Student: How does a binder grip a mostly helical surface where greasy and aromatic side chains lie among charged and polar ones?

Tutor: It has to cover the greasy parts without stranding polar groups away from water. Our target is a DUF6082 family protein from an unclassified Streptomyces. Every structure and effect on binding here is computed by a predictive model, not measured.

Student: The target sequence is: MRAARLSLSVQNRQARADQVQGIRSYYLELVRLELDDMPLFQPVWGDTDIVDPHEQKRHVYADLMMNYAWMGFEIGTIRESLLRDMLAGMFTGEAGRHYWSRAHTSWIASSSGSRVGRRFLAVVGEEHARAVASGPPTRSPLASRPPAVPGAGASPALRTSVGALIGLGAGLALGSLVRSRR

The starting binder, a 68-residue minibinder, is: SPLEELLEFLRRLVPKRRRKHARRGGSARHFKSFADFMFDFLNNIDDDDDEEDLAELSRLMQAVLASQ

Here is the predicted structure of the unmutated complex.
């Protein structure tokens, strides 16, 4: 009885997890399509308040970073110490702090229902407060890059910007992993 | 086209999701990007209607990427 229920429960959770993971692997590519053609996607959101395309891109990048951090923390591939390093880096920059000021209510509403979600939110809040207490934000190296040529060059600019963001995160994660593999 | 189908589906799904948040006593959720919406949706799948929407979204996203 108990073993059979656990087996069926595991199968159901595995099917949902596979479907969610499949969508998570696809959405990065769709975010790239959105960044390449923001006006095409804009009617979906009904949002015309953000006129500056660079501000929209910074918001999308910060959101992507937060989603990556949450997914890794939820499944255990990003431990708390690495999470704190990633967030500290994110919150030294103007874009990261602006993102959190806009997004924290939605994150609390969506993630406070689980123990791991509440722990994630606590860590994010602590690192945000620590960064704010340390002083005014600085420009991130990604934000200081020259504007990419839009249109035909959007894919190279997107790849460069995403690569730099992933490289920063991967560099921090790789350094931690190398020390942790002892 | 597969992208037009996905965007049409999202135009229906986004307001539906916003109403679900409001019905639960929460603040209206203002989604500003695909990543923003997807984060909320994937972390808040609660009932059979959400599961059906997840399956259709998965199908449409796969079709878009196959067409690129």
């Amino acid at each position: 009885m108990r073993a059979a229920r656990l087996s069926l429960s595991v199968q159901n959770r595995q099917a949902r997890a596979d479907q969610v993971q499949g969508i998570r692997s696809y959405y990065l590519e769709l975010v790239r399509l959105e960044l390449d053609d923001m006006p095409l996607f804009q009617p979906v959101w009904g949002d015309t308040d953000i006129v500056d395309p660079h501000e929209q891109k910074r918001h999308v990048y910060a959101d992507l970073m937060m989603n990556y951090a949450w997914m890794g923390f939820e499944i255990g591939t990003i431990r708390e110490s690495l999470l704190r390093d990633m967030l500290a880096g994110m919150f030294t920059g103007e874009a990261g702090r602006h993102y959190w000021s806009r997004a924290h209510t939605s994150w609390i509403a969506s993630s406070s229902g689980s123990r791991v979600g509440r722990r994630f939110l606590a860590v994010v809040g602590e690192e945000h407060a620590r960064a704010v207490a340390s002083g005014p934000p600085t420009r991130s190296p990604l934000a200081s890059r020259p504007p990419a040529v839009p249109g035909a060059g959007a894919s190279p600019a997107l790849r460069t910007s995403v690569g730099a963001l992933i490289g920063l995160g991967a560099g921090l994660a790789l350094g931690s992993l190398v020390r942790s593999r002892r | 086209s597969p992208l037009e189908e996905l965007l049409e589906f999202l135009r229906r799904l986004v307001p539906k999701r916003r109403r679900k948040h409001a019905r639960r006593g929460g603040s209206a959720r203002h989604f500003k990007s695909f990543a923003d919406f997807m984060f909320d949706f994937l972390n808040n799948i609660d009932d059979d209607d959400d599961e059906e929407d997840l399956a259709e979204l998965s199908r449409l996203m796969q079709a878009v990427l196959a067409s690129q």

Would it bind better or worse after F34H and D36Q?

Tutor: Worse, the prediction says. Binder F34, in helix 2, rests on target L30 and W45, while binder D36 hydrogen-bonds through its backbone to target D63 despite their like charges. The mutant cannot be placed reliably, so its contacts are unknown. Histidine may be too polar for that greasy spot. The starting binder remains the working design.

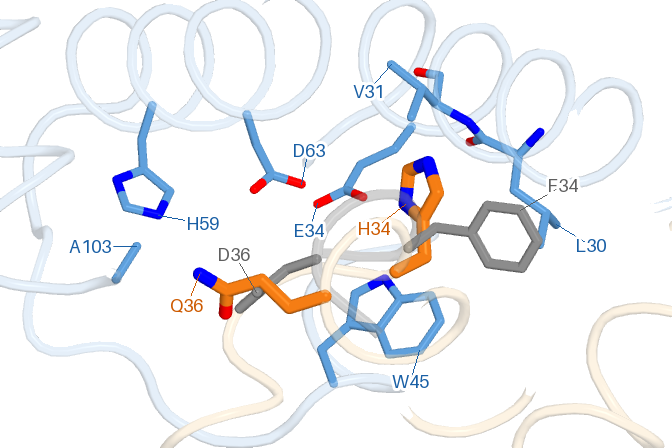
F34H and D36Q near target L30, E34, W45 and D63, with old side chains gray, new ones orange and target residues blue. The close-ups each come from a single predicted structure, whose polar contacts are dashed; the text follows the consensus of the predictions, so the two can differ.

Student: Following F39H and L42M, how does it compare with the working design?

Tutor: It is predicted to bind better, and both mutations stay. In helix 2, H39 keeps phenylalanine's packing against target N67, W70 and W107 and adds hydrogen bonds to N67 and S111. M42 extends leucine's reach from target I23 to V20. Either could supply the gain.

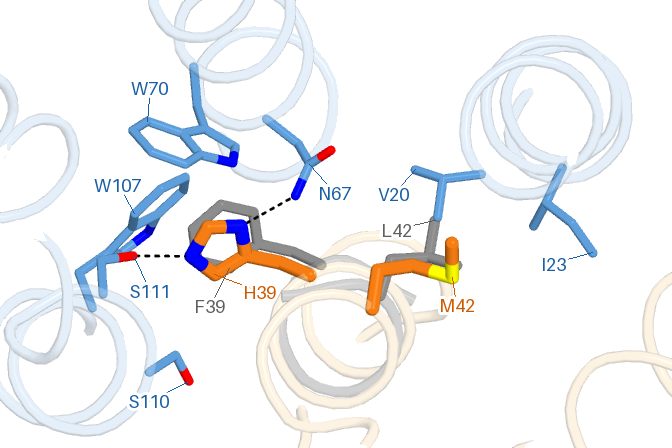
F39H and L42M with target V20, I23, N67, W70, W107 and S111.

Student: Are R11K and V14P bad news for binding?

Tutor: Yes, in the model, so both are dropped. These helix 1 residues lose their hold on target V44 and W45, the pose shifts, and binder L3, L6 and L7 lose contacts too. Proline lacks the backbone NH that a helix uses and may distort this one.

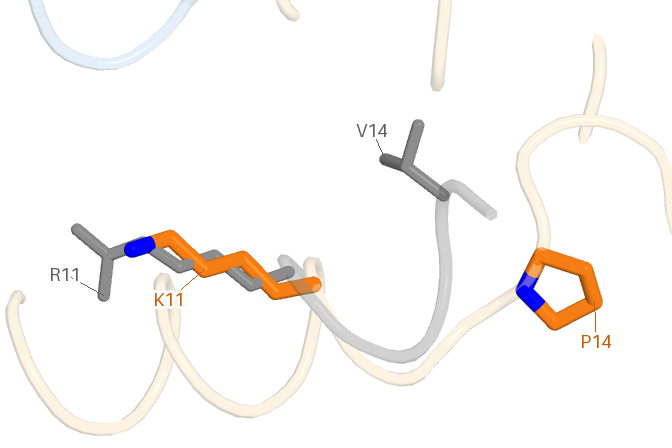
R11K and V14P, with the old binder laid onto the new pose and no target residue close enough to draw.

Student: Do K32S and L65F weaken or strengthen the grip?

Tutor: They strengthen the predicted grip and are kept. Loop residue 32 trades a salt bridge with target D49 for hydrogen bonds to target H59 and D63, which a short hydroxyl can make at close range. In helix 3, F65 retains target Y26 and E29 and also covers L30 and L33.

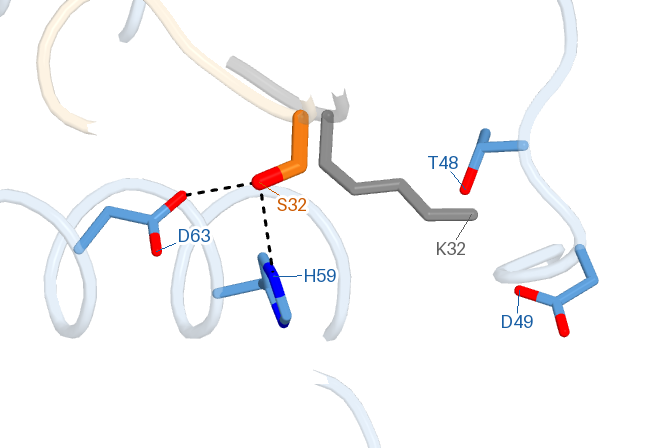
K32S with target D49, H59 and D63.

Student: Evaluate H39N and I45E: better binder, worse or equivalent?

Tutor: Far worse by prediction, and discarded. Binder H39 had lain against target W70 and W107, and loop residue I45 against target R16. Asparagine offers tryptophans less surface, but with no trustworthy pose, that explanation is a guess.

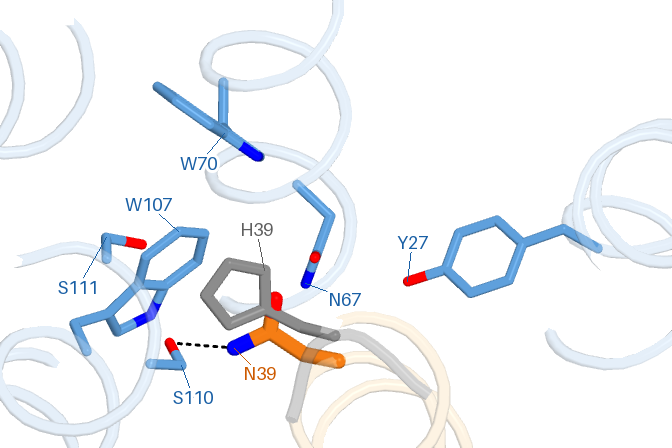
H39N with target N67, W70, W107 and S111.

Student: Would binding be better or worse after L7I and S32K?

Tutor: Much worse, apparently, in the model, so neither stays. Binder I7 still touches target L40 and F41. K32 regains the salt bridge to target D49 but forfeits the bonds to H59 and D63. That fits a preference for serine, although isoleucine's branching could also disturb helix 1.

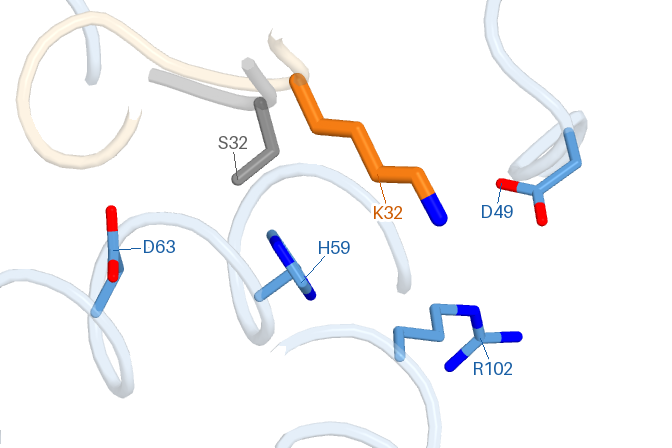
S32K with target D49, H59 and D63.

Student: How does the binder compare following A35S and E51W?

Tutor: Its computed binding is better, and this becomes the working design. In helix 2, S35 adds a hydrogen bond to target Y27, though it loses alanine's contacts with L64 and N67. In helix 3, W51 replaces a salt bridge to target R16 with packing on R16 and V20. Binder D48 now pairs with that arginine, plausibly preserving the charge match.

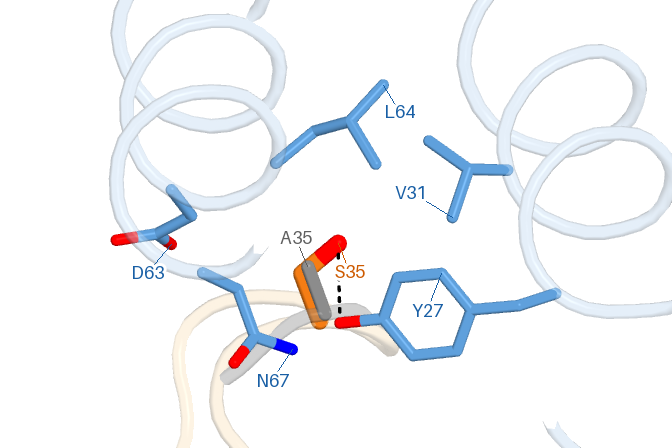
A35S with target Y27, D63, L64 and N67.

Student: Are F31W and S58Q bad news?

Tutor: No, they are predicted to be good news, and both are carried forward. In helix 3, the longer Q58 reaches target G22 as well as I23. Loop residue W31 only grazes target W45, where phenylalanine packed, but its neighbour H30 gains a hydrogen bond to the W45 backbone. The benefit may be partly indirect.

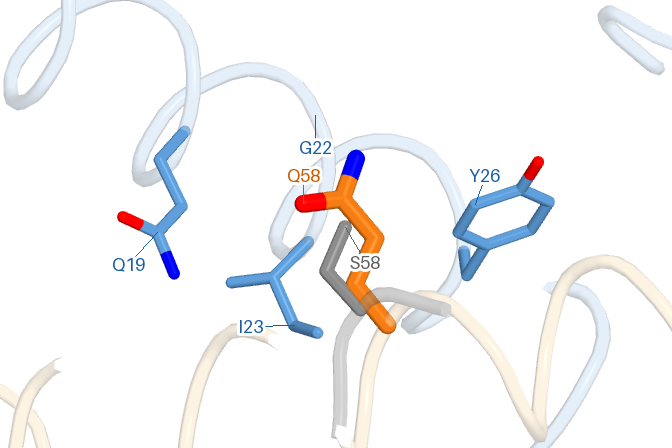
S58Q with target G22 and I23.

Student: Do F37K and Q58L weaken or strengthen the grip?

Tutor: They greatly weaken the modelled grip and are rejected. Binder L58 adds target Q19 and Y26 to its partners, and K37, in helix 2, still lies on target W45 and now bonds to its backbone. Yet binder L3 and L6 lose contact. Replacing a ring with a charge beside tryptophan may cost more than the additions repay.

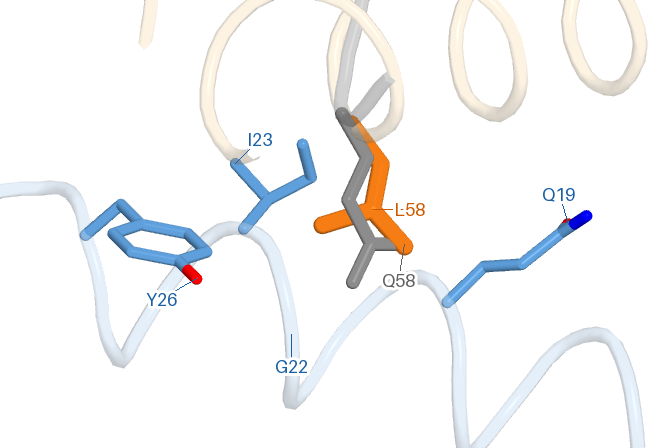
Q58L with target Q19, G22, I23 and Y26.

Student: Evaluate D48M and Q68E.

Tutor: A worse binder is expected, so the working design stands. Methionine, in helix 3, cannot keep aspartate's salt bridge and merely brushes target R16. The binder's last residue goes from skimming target R181 to no lasting contact. The lost charge pair seems the likelier cause.

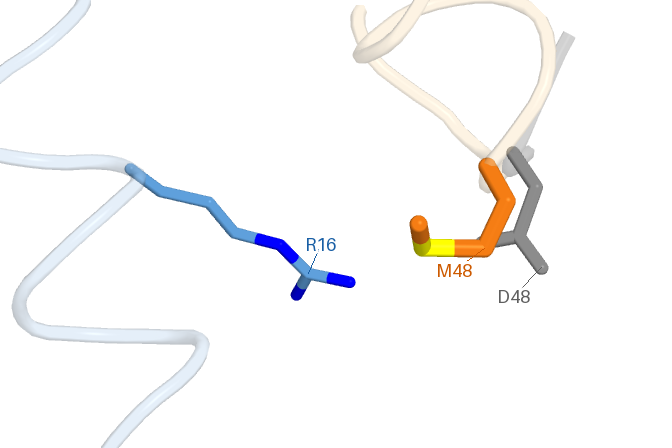
D48M with target R16.

Student: Better or worse after N43H and A55G?

Tutor: Worse, as predicted, and both are dropped. In helix 2, H43 turns a faint contact with target W70 into packing and a hydrogen bond. G55 grazes target Q19 just as alanine did, but binder W51 and F65 lose contacts. Flexible glycine may loosen helix 3, where all three sit.

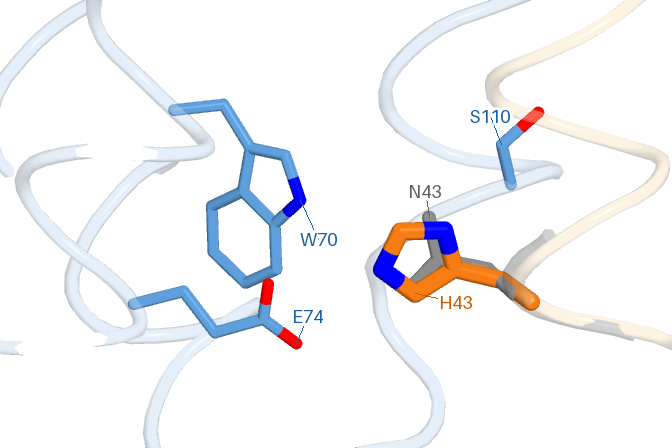
N43H with target W70 and S110.

Student: How does it compare following L7H and L10V?

Tutor: It should bind comparably, by the model, so the working design is unchanged. Binder H7 keeps target L40 and F41 and hydrogen-bonds to the L40 backbone, while the shorter V10 scarcely reaches target V44. Gain and loss may cancel.

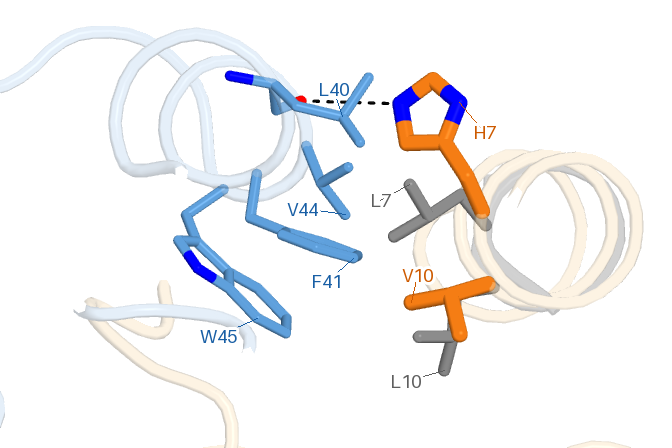
L7H and L10V with target L40, F41, V44 and W45.

Student: Are L6G and M61A bad news?

Tutor: Neither good nor bad in the prediction, and they are not adopted. Binder G6 lets go of target L30, and A61, in helix 3, keeps target Y26 but loses I23 and L30. The contacts don't explain why so much lost packing costs so little.

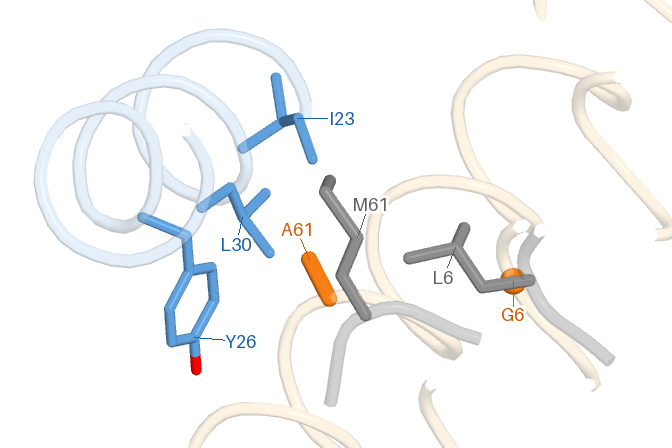
M61A and L6G with target I23, Y26 and L30.

Student: Do L7W and R29L weaken or strengthen the grip?

Tutor: They sharply weaken the computed grip, so neither is kept. Binder W7 swaps target F41 for V44 and bonds to the L40 backbone. Loop residue 29 loses its hydrogen bonds to target S106 and S110 and its packing on A109. Leucine's side chain cannot donate such bonds, though tryptophan's bulk may also hurt.

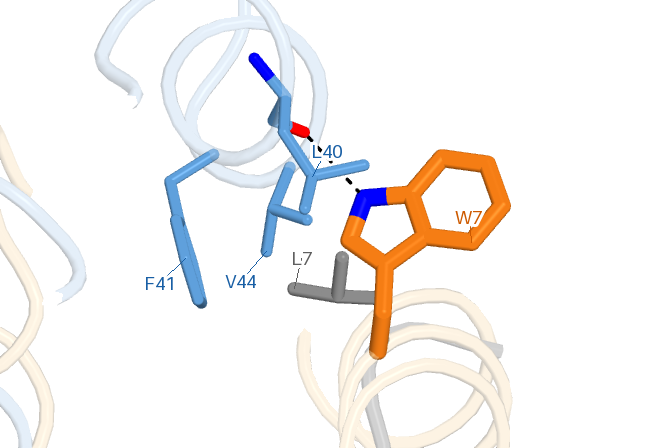
L7W with target L40, F41 and V44.

Student: Evaluate L10Y and H39L.

Tutor: A worse binder by prediction, and set aside. Binder Y10 adds target F41 to V44, but L3 and L6 in the same helix lose contact. Binder L39 still packs against target W70 and W107 but cannot hydrogen-bond to S111, which may matter.

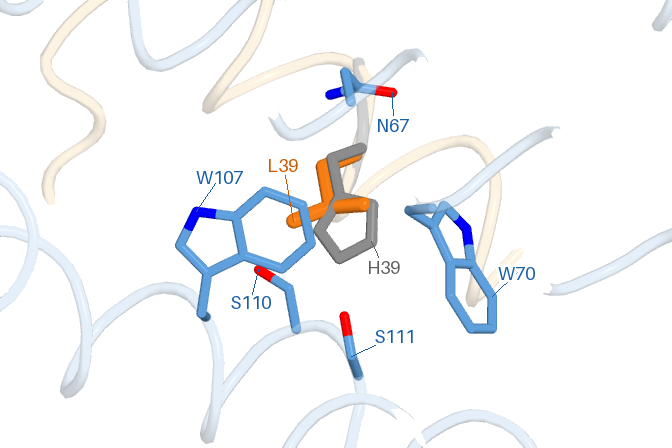
H39L with target N67, W70, W107 and S111.

Student: Better or worse after L7N and M38K?

Tutor: Far worse in the model, and both are discarded. Binder N7 makes the same kinds of contact that H7 did. K38, in helix 2, stays on target Y27 and bonds to N67, while binder R29 loses target A109 and S110. Partly burying lysine's charge could be expensive.

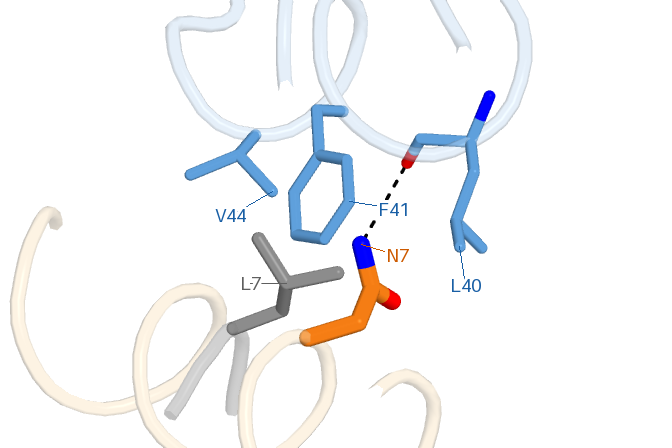
L7N with target L40, F41 and V44.

Student: How does it compare following L6F and H39F?

Tutor: It is predicted to bind far worse, so neither stays. Binder F6 sits on target L30 as leucine did. F39 packs broadly around target W70 and W107 but loses the hydrogen bond to S111. Every trial replacing H39 fares worse, which suggests a polar ring suits this spot, though each includes another mutation.

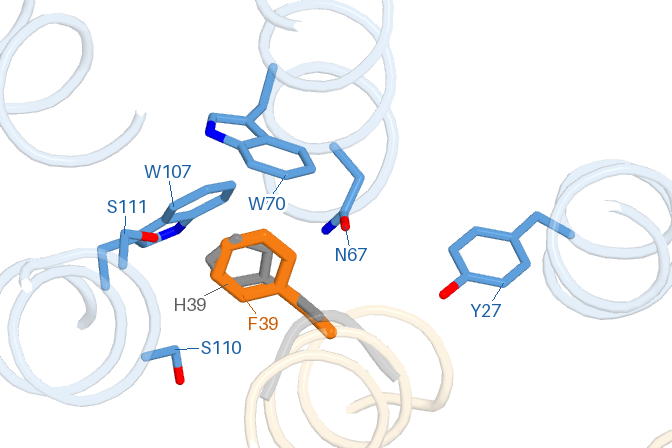
H39F with target N67, W70, W107 and S111.

Student: Which design is best overall?

Tutor: The one carrying F31W, K32S, A35S, F39H, L42M, E51W, S58Q and L65F. Its modelled interface is confident, and its predicted binding is far better than the start's.

Its sequence is: SPLEELLEFLRRLVPKRRRKHARRGGSARHWSSFSDFMHDFMNNIDDDDDWEDLAELQRLMQAVFASQ

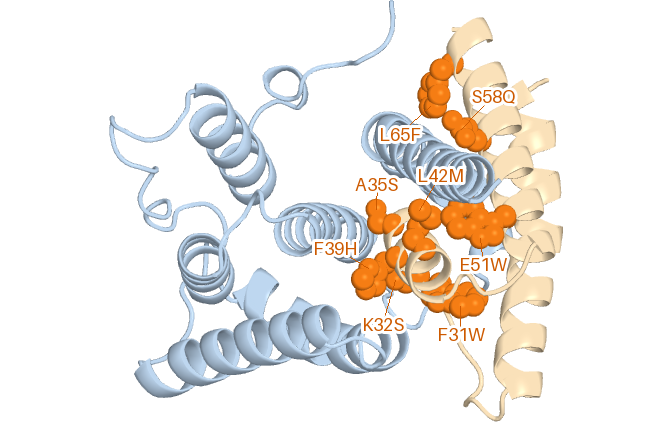
The final complex, with the target pale blue, the binder pale orange and side chains that differ from the start as orange spheres.

Student: So what does this target want from a binder?

Tutor: The mutations come in pairs, so individual preferences are inferences. The predictions favor aromatic side chains at binder 34 and 37 against target W45, and at 65 over target Y26, L30 and L33. Binder 38 and 42 suit methionine, against target Y27 and V20, and helix 1 should stay seated on target L40 through W45.

Among polar contacts, they favor histidine at binder 39 beside target W70, W107 and S111, serine at 32 for target H59 and D63, and arginine at 29 for target S106 and S110. Target R16 pairs well with aspartate at binder 48 and tryptophan at 51.

They disfavor lysine at binder 32, 37 or 38, proline at 14, glycine at 55, and trading those polar partners for grease. Binder 6 and 61 appear tolerant of smaller residues, and extra contacts alone do not ensure better predicted binding.